Target, an N-acetyltransferase from Muribaculaceae: MIIQEQKWANHTRILIVDEYASVQLEIFDKPQFGSLNITAFIYNLWTDPDHRRKGYAKRMLAAAEREAASHGQSSVFLDWNLKDTPQAIREWYMRNGYAEVGFNSTGDYSRLKKELNTTKR

Starting binder, a 124-residue nanobody: QVQLVESVGGLVQPGDSLRLSCAASGPYISHYSMAWFRQVPGKEREFVSHIIRDGSTLYADSVEGRFTISRDSAKRTVYLQMNTLAPEDTAAYYCAAALLNYLSSNIERFVNSWGQGTLVTVSS

Predicted starting complex, target first:
């Protein structure tokens, strides 16, 4: 598993990559998306289609959460596509501690939040 | 680090073809989607084409039907085949890599690594 940090003007991007999966974490210097005060956002969670259901996605998600916690974040957010993604994926996120907190600006994505355990850092 | 190196561009005539290549290096480069951008001096960089891991492609309207993005089987080199070139295609062409696995003409905000750019000149 390779973890790469990239510094940008207003945010830090953390790339997490291994042989069959990847995920990206953004940590913003200033809160985003108004009332939700988002400073940590997980996106582009991906698993090789030929290696699904082998725990790679869960490991990537956990790695992004640990990186967010190590950067002082108390929660993480992500968007889940309502139209093109099986309902079982929503249930999977719920089993991993995520709760729905709204929708993106177009309403096509459900916005999920997880509270982080910071004691591991 | 993912690093990207474009081939040498060129000076060509209207109607000519040119093929650009971009050599990509770094760990797990096959997980990255690849794109081409171009920039005319004094203008904003514009999206040209995007290819994702499954081989799906997207093109800007101005190049669709004339340009083809492709990638080798090892996913270490991406190509831009440019056919029926016109003076308005004159620009610096940039290869880009993003850890993104869906097609987007707005990929620029997600780009993790840029090539240095290569100049293509189509004489008028």
């Amino acid at each position: 598993m390779i973890i790469q940090e990239q510094k940008w003007a207003n945010h830090t991007r953390i790339l997490i990559v291994d042989e069959y999966a990847s995920v990206q974490l953004e940590i913003f210097d200033k809160p985003q998306f108004g009332s939700l005060n988002i400073t940590a956002f997980i996106y582009n969670l991906w698993t090789d289609p030929d290696h699904r259901r082998k725990g790679y996605a869960k490991r990537m998600l956990a790695a992004a959460e640990r990186e967010a916690a190590s950067h002082g974040q108390s929660s993480v957010f992500l968007d889940w596509n309502l139209k093109d993604t099986p309902q079982a994926i929503r249930e999977w996120y719920m089993r991993n501690g995520y709760a729905e907190v709204g929708f993106n600006s177009t309403g096509d994505y459900s916005r999920l939040k997880k509270e982080l355990n910071t004691t591991k850092r | 680090q993912v690093q990207l190196v474009e081939s040498v561009g060129g000076l060509v005539q209207p109607g000519d073809s040119l093929r650009l290549s971009c050599a990509a290096s770094g760990p797990y480069i096959s997980h990255y989607s690849m794109a081409w951008f171009r920039q005319v001096p004094g203008k904003e960089r514009e999206f040209v084409s995007h290819i994702i891991r499954d081989g799906s492609t997207l093109y800007a309207d101005s190049v669709e039907g004339r340009f083809t993005i492709s990638r080798d089987s090892a996913k270490r080199t991406v190509y831009l085949q440019m056919n029926t070139l016109a003076p308005e295609d004159t620009a610096a062409y940039y290869c880009a890599a993003a850890l993104l696995n869906y097609l987007s003409s707005n990929i620029e905000r997600f780009v993790n690594s840029w090539g240095q750019g290569t100049l293509v000149t189509v004489s008028s």

The site lies across the target's β-strands and neighboring loops. The strands offer Ile2, Leu15, Val17 and Tyr43 for packing, among polar residues such as Gln6, Arg13 and Ser22, while the loops add Glu19, Asn44 and Trp46. The starting nanobody reaches this surface mainly through its CDR1 and CDR3 loops. Numbering is sequential along each chain, with no antibody scheme.

All structures and outcomes here are computed, and none has been checked by experiment.

## Variant 1: Tyr32Gly

The binder's Tyr32, in CDR1, only grazes target Gln4, Leu15 and Val17. With glycine there, the variant underperforms the starting design by a wide margin in silico.

No reliable binding pose emerges. The ring may brace the binder's own loops, which flexible glycine cannot do. The starting design remains the current lead.

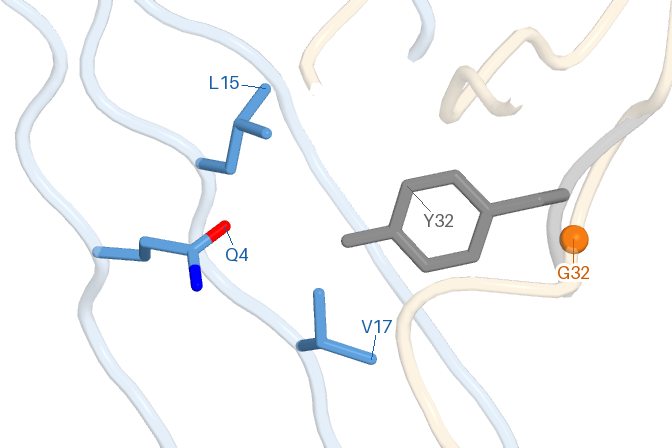
Tyr32Gly beside target Gln4, Leu15 and Val17, with the old side chain in gray, the new residue in orange and target residues in blue. Dashes in these pictures mark polar contacts in a single prediction; some don't hold up in repeat predictions, and the text doesn't count them.

## Variant 2: Tyr28Phe, Met34Leu and Asn101Gln

In CDR1, Tyr28 rests against target Ile2, Val17, Asp18 and Glu19, while Met34 makes no lasting contact. Asn101, in CDR3, leans on target Trp46. Together, the swaps outperform the start in silico, and all three carry forward in the new lead.

Phe28 and Gln101 keep the same partners, and Leu34 stays off the interface. The binder's Leu99 shifts its backbone hydrogen bond from target Asn44 to Gln24, and its Leu100 now touches Asn44. Phenylalanine may better suit the nonpolar Ile2 and Val17, but no single swap can take the credit.

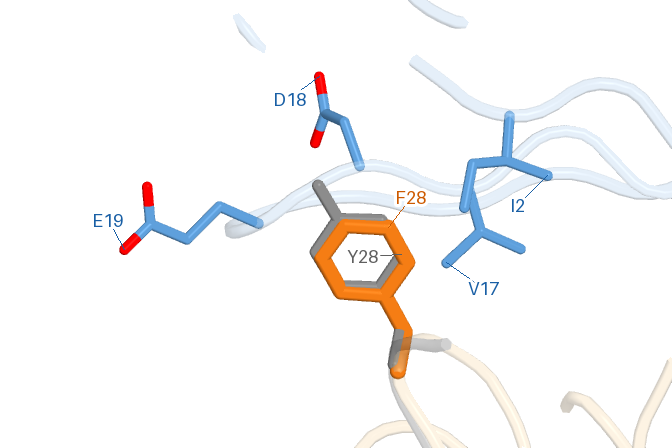
Tyr28Phe with target Ile2, Val17, Asp18 and Glu19.

## Variant 3: Asn112Asp

In the current lead, CDR3's Asn112 lies against target Leu15 and hydrogen-bonds to Gln24 and, through its backbone, to Gln6. Aspartate underperforms badly in silico.

The binder loses any dependable placement. Aspartate has nearly the same shape, so the likely cost is a partly buried charge or the loss of the amide's hydrogen-bond donor. Asn112 stays.

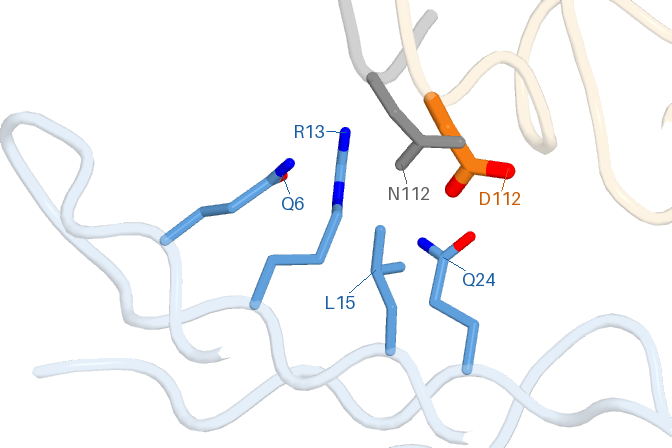
Asn112Asp with target Gln6, Arg13, Leu15 and Gln24.

## Variant 4: His31Asn, Leu99Asn and Leu100Asn

His31, in CDR1, touches target Val17 and Trp46 and hydrogen-bonds to the backbone of Asp18 and Glu19. In CDR3, Leu99 nestles among target Leu15, Val17, Ser22 and Gln24, and Leu100 meets Asn44. In silico, this variant heavily underperforms the lead and is dropped.

The predicted pose becomes uncertain. Small polar amides probably cover the hydrophobic strand surface poorly, though the three effects cannot be separated here.

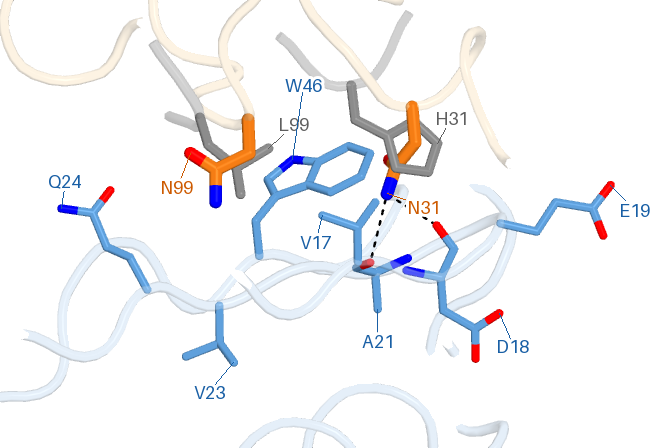
His31Asn and Leu99Asn with target residues including Val17, Asp18, Glu19, Gln24 and Trp46.

## Variant 5: Phe28Gln

The binder's Phe28 covers target Ile2, Val17, Asp18 and Glu19. Swapping in glutamine gives a design that underperforms sharply in silico.

No convincing complex forms, so Phe28 is kept. A flexible polar chain is presumably a poor substitute for a broad ring over Ile2 and Val17.

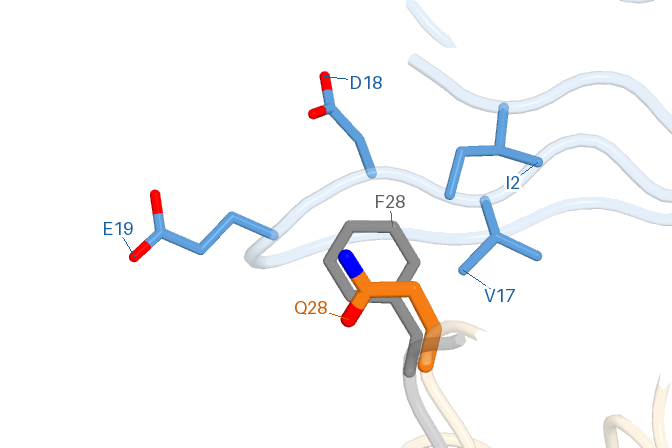
Phe28Gln with target Ile2, Val17, Asp18 and Glu19.

## Variant 6: Phe110Tyr

Phe110, in CDR3, sits against target Tyr43. The tyrosine variant roughly matches the current lead in silico and is not adopted.

Tyr110 keeps that contact, and the binder's Tyr102 gains a hydrogen bond to target Asn44. The ring seems to do the work, with or without a hydroxyl.

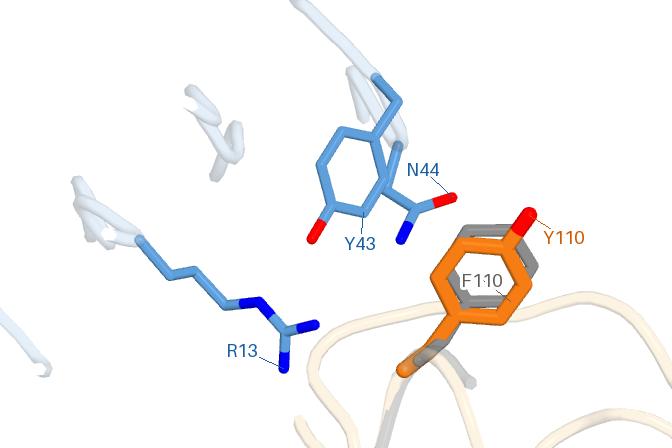
Phe110Tyr with target Arg13, Tyr43 and Asn44.

## Variant 7: Phe28Trp

This swap enlarges the CDR1 ring lying over target Ile2, Val17, Asp18 and Glu19. The result in silico is about even with the lead.

Tryptophan touches the same residues, suggesting room for a larger aromatic but no reward for it. The lead keeps Phe28.

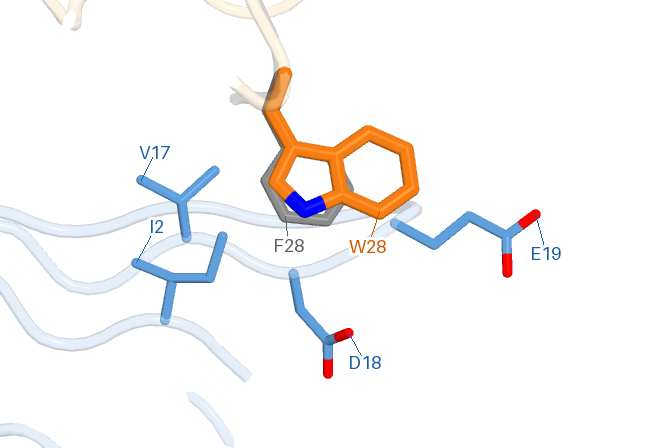
Phe28Trp with target Ile2, Val17, Asp18 and Glu19.

## Variant 8: Leu100Thr

CDR3's Leu100 rests on target Asn44. Threonine performs on a par with it in silico, so the lead is unchanged.

Thr100 still touches Asn44 and adds a hydrogen bond to it. That bond may merely replace one with water, or offset the loss of leucine's bulk.

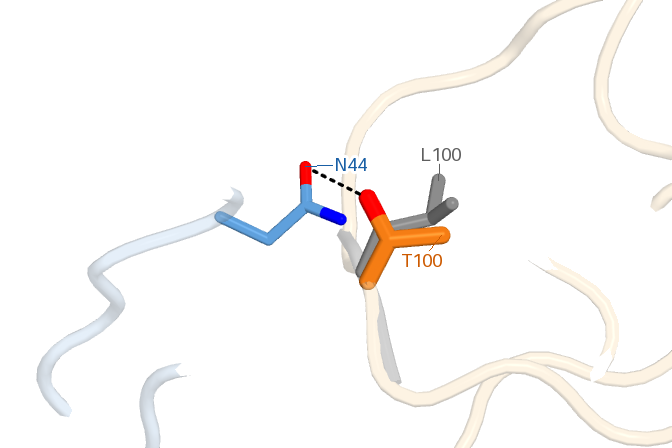
Leu100Thr with target Asn44.

## Variant 9: Phe28Val, Leu99Phe and Gln101Tyr

Phe28 covers the target patch around Ile2 and Val17, Leu99 fits among target Leu15, Val17, Ser22 and Gln24, and Gln101 meets target Trp46. The combination greatly underperforms in silico and is set aside.

It yields no trustworthy pose. Valine may be too small or either new ring too bulky, but the cause is not isolated.

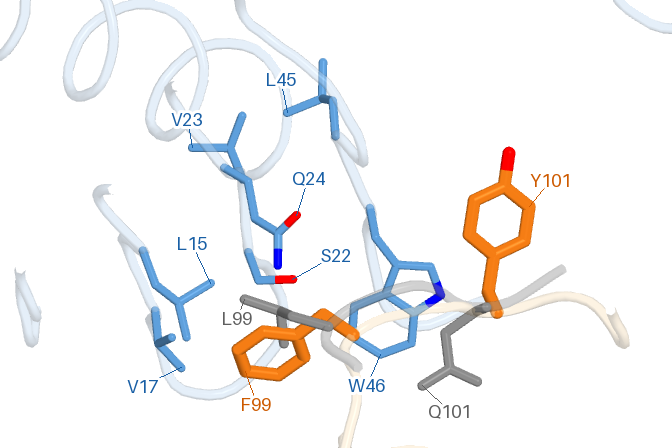
Leu99Phe and Gln101Tyr with target residues including Leu15, Val17, Ser22, Gln24 and Trp46.

## Variant 10: Leu99Ser

Here the binder's Leu99 changes alone. It contacts target Leu15, Val17, Ser22 and Gln24, and its backbone hydrogen-bonds to Gln24. Serine underperforms severely in silico.

The binder no longer settles into a clear position. Serine could offer the same backbone bond, so the missing hydrophobic side chain is the likely cause. Leu99 stays.

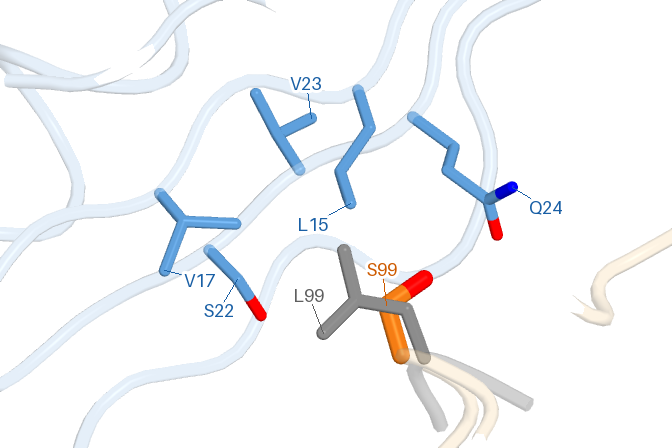
Leu99Ser with target Leu15, Val17, Ser22, Val23 and Gln24.

## Variant 11: Arg109Asp

Arg109, in CDR3, makes a backbone hydrogen bond to target Arg13. With the charge reversed, the variant underperforms the lead in silico and is not kept.

That bond survives, and the binder's Leu99 regains its backbone bond to target Asn44. The penalty may be electrostatic, since the target's nearby Glu26 would favor arginine over aspartate.

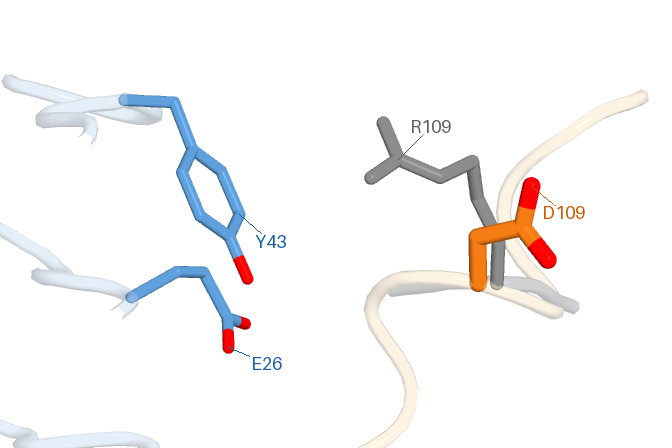
Arg109Asp with target Glu26 and Tyr43.

## Variant 12: Arg53Pro

Arg53, in CDR2, lies against target Trp46 and forms a salt bridge with Asp48. Proline outperforms it in silico and becomes part of the current lead.

Pro53 has no persistent target contact, and the binder's Leu100 leaves target Asn44. Meanwhile, Tyr32 settles onto target Leu15, and Gln101 hydrogen-bonds to target Ser22. Proline may stiffen CDR2 and help neighboring loops seat, but the contacts alone do not explain the gain.

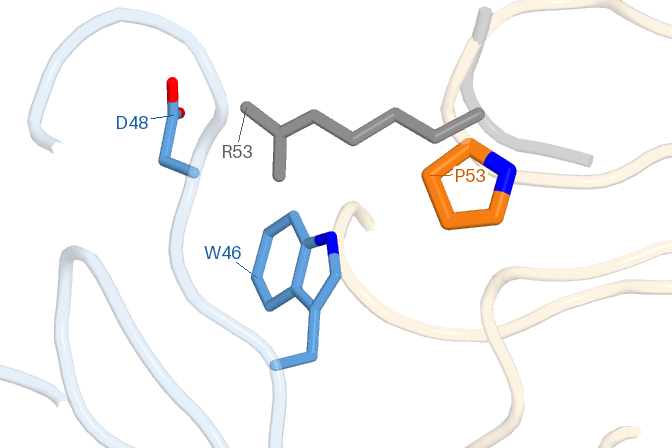
Arg53Pro with target Trp46 and Asp48.

## Variant 13: His31Phe

The binder's His31 touches target Val17 and Trp46 while hydrogen-bonding to the backbone of Asp18 and Glu19. In silico, phenylalanine underperforms by a large margin.

Phe31 contacts Val17, Glu19 and Trp46, but the hydrogen bonds disappear. Histidine's ring nitrogens probably provide anchoring that a hydrocarbon ring cannot. His31 is retained.

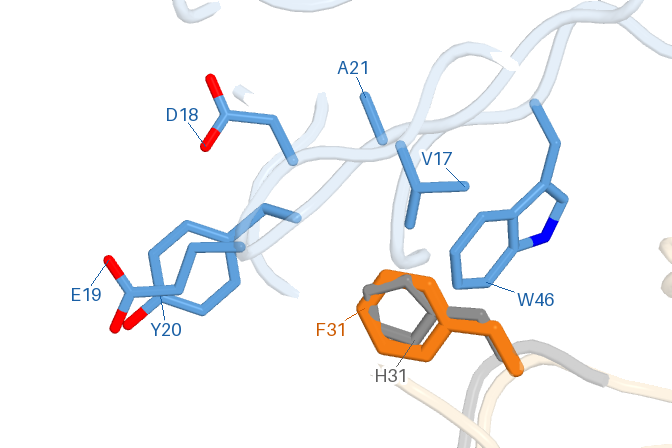
His31Phe with target residues including Val17, Asp18, Glu19 and Trp46.

## Variant 14: Ser30Arg

Ser30, in CDR1, has no regular partner on the target. The arginine variant outperforms the current lead in silico and replaces it.

Arg30 forms a salt bridge with target Glu19 and hydrogen-bonds to its backbone, while the binder's Tyr102 gains a hydrogen bond to target Asn44. The long, positive side chain appears to reach an acidic edge that serine cannot.

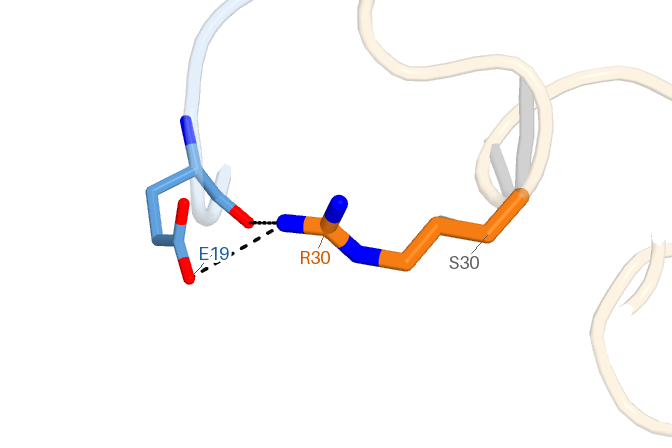
Ser30Arg with target Glu19.

## Variant 15: Phe28Asn

Asparagine replaces the CDR1 ring that contacts target Ile2, Val17, Asp18 and Glu19. This variant strongly underperforms in silico, leaving the lead as it is.

As with glutamine, no credible pose is predicted. Since tyrosine, phenylalanine and tryptophan all hold this patch, it appears to favor an aromatic face.

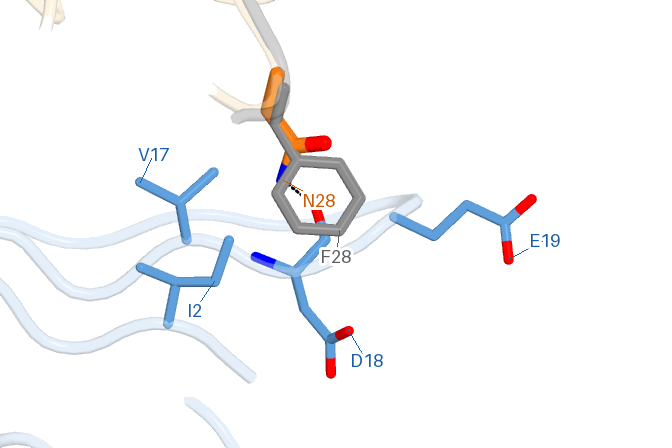
Phe28Asn with target Ile2, Val17, Asp18 and Glu19.

## The resulting design

The best design overall is variant 14: QVQLVESVGGLVQPGDSLRLSCAASGPFIRHYSLAWFRQVPGKEREFVSHIIPDGSTLYADSVEGRFTISRDSAKRTVYLQMNTLAPEDTAAYYCAAALLQYLSSNIERFVNSWGQGTLVTVSS

It carries Tyr28Phe, Ser30Arg, Met34Leu, Arg53Pro and Asn101Gln. It far outperforms the start in silico, although confidence in its predicted interface is only moderate.

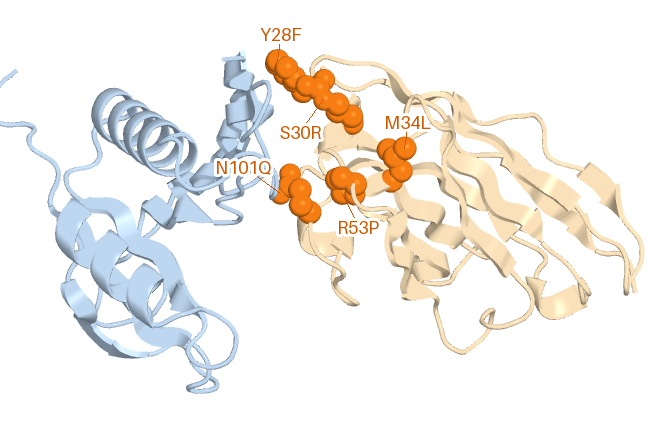
The whole final complex, with the target in pale blue, the binder in pale orange and side chains that differ from the start as orange spheres.

## What this target wants from a binder

The predictions favor hydrophobic cover over target Ile2, Leu15 and Val17, supplied by an aromatic at binder position 28 and leucine at 99. Around that core they favor specific polar partners: His31 for the target backbone at Asp18 and Glu19, Arg30 for Glu19's charge, and neutral Asn112 beside target Gln6 and Leu15. In the final design, Arg109 pairs with target Glu26 despite lying close to the positive Arg13, which accepts or donates backbone hydrogen bonds with binder residues 109 and 111.

There is latitude at binder position 100, where leucine and threonine fare alike, and at 110, where phenylalanine or tyrosine meets target Tyr43. At 53, proline is favored even at the cost of a salt bridge.

The predictions argue against polar amides at 28, serine at 99, phenylalanine at 31 and aspartate at 109 or 112. They also disfavor glycine at 32, where tyrosine seems to matter far more than its light contact with the target suggests.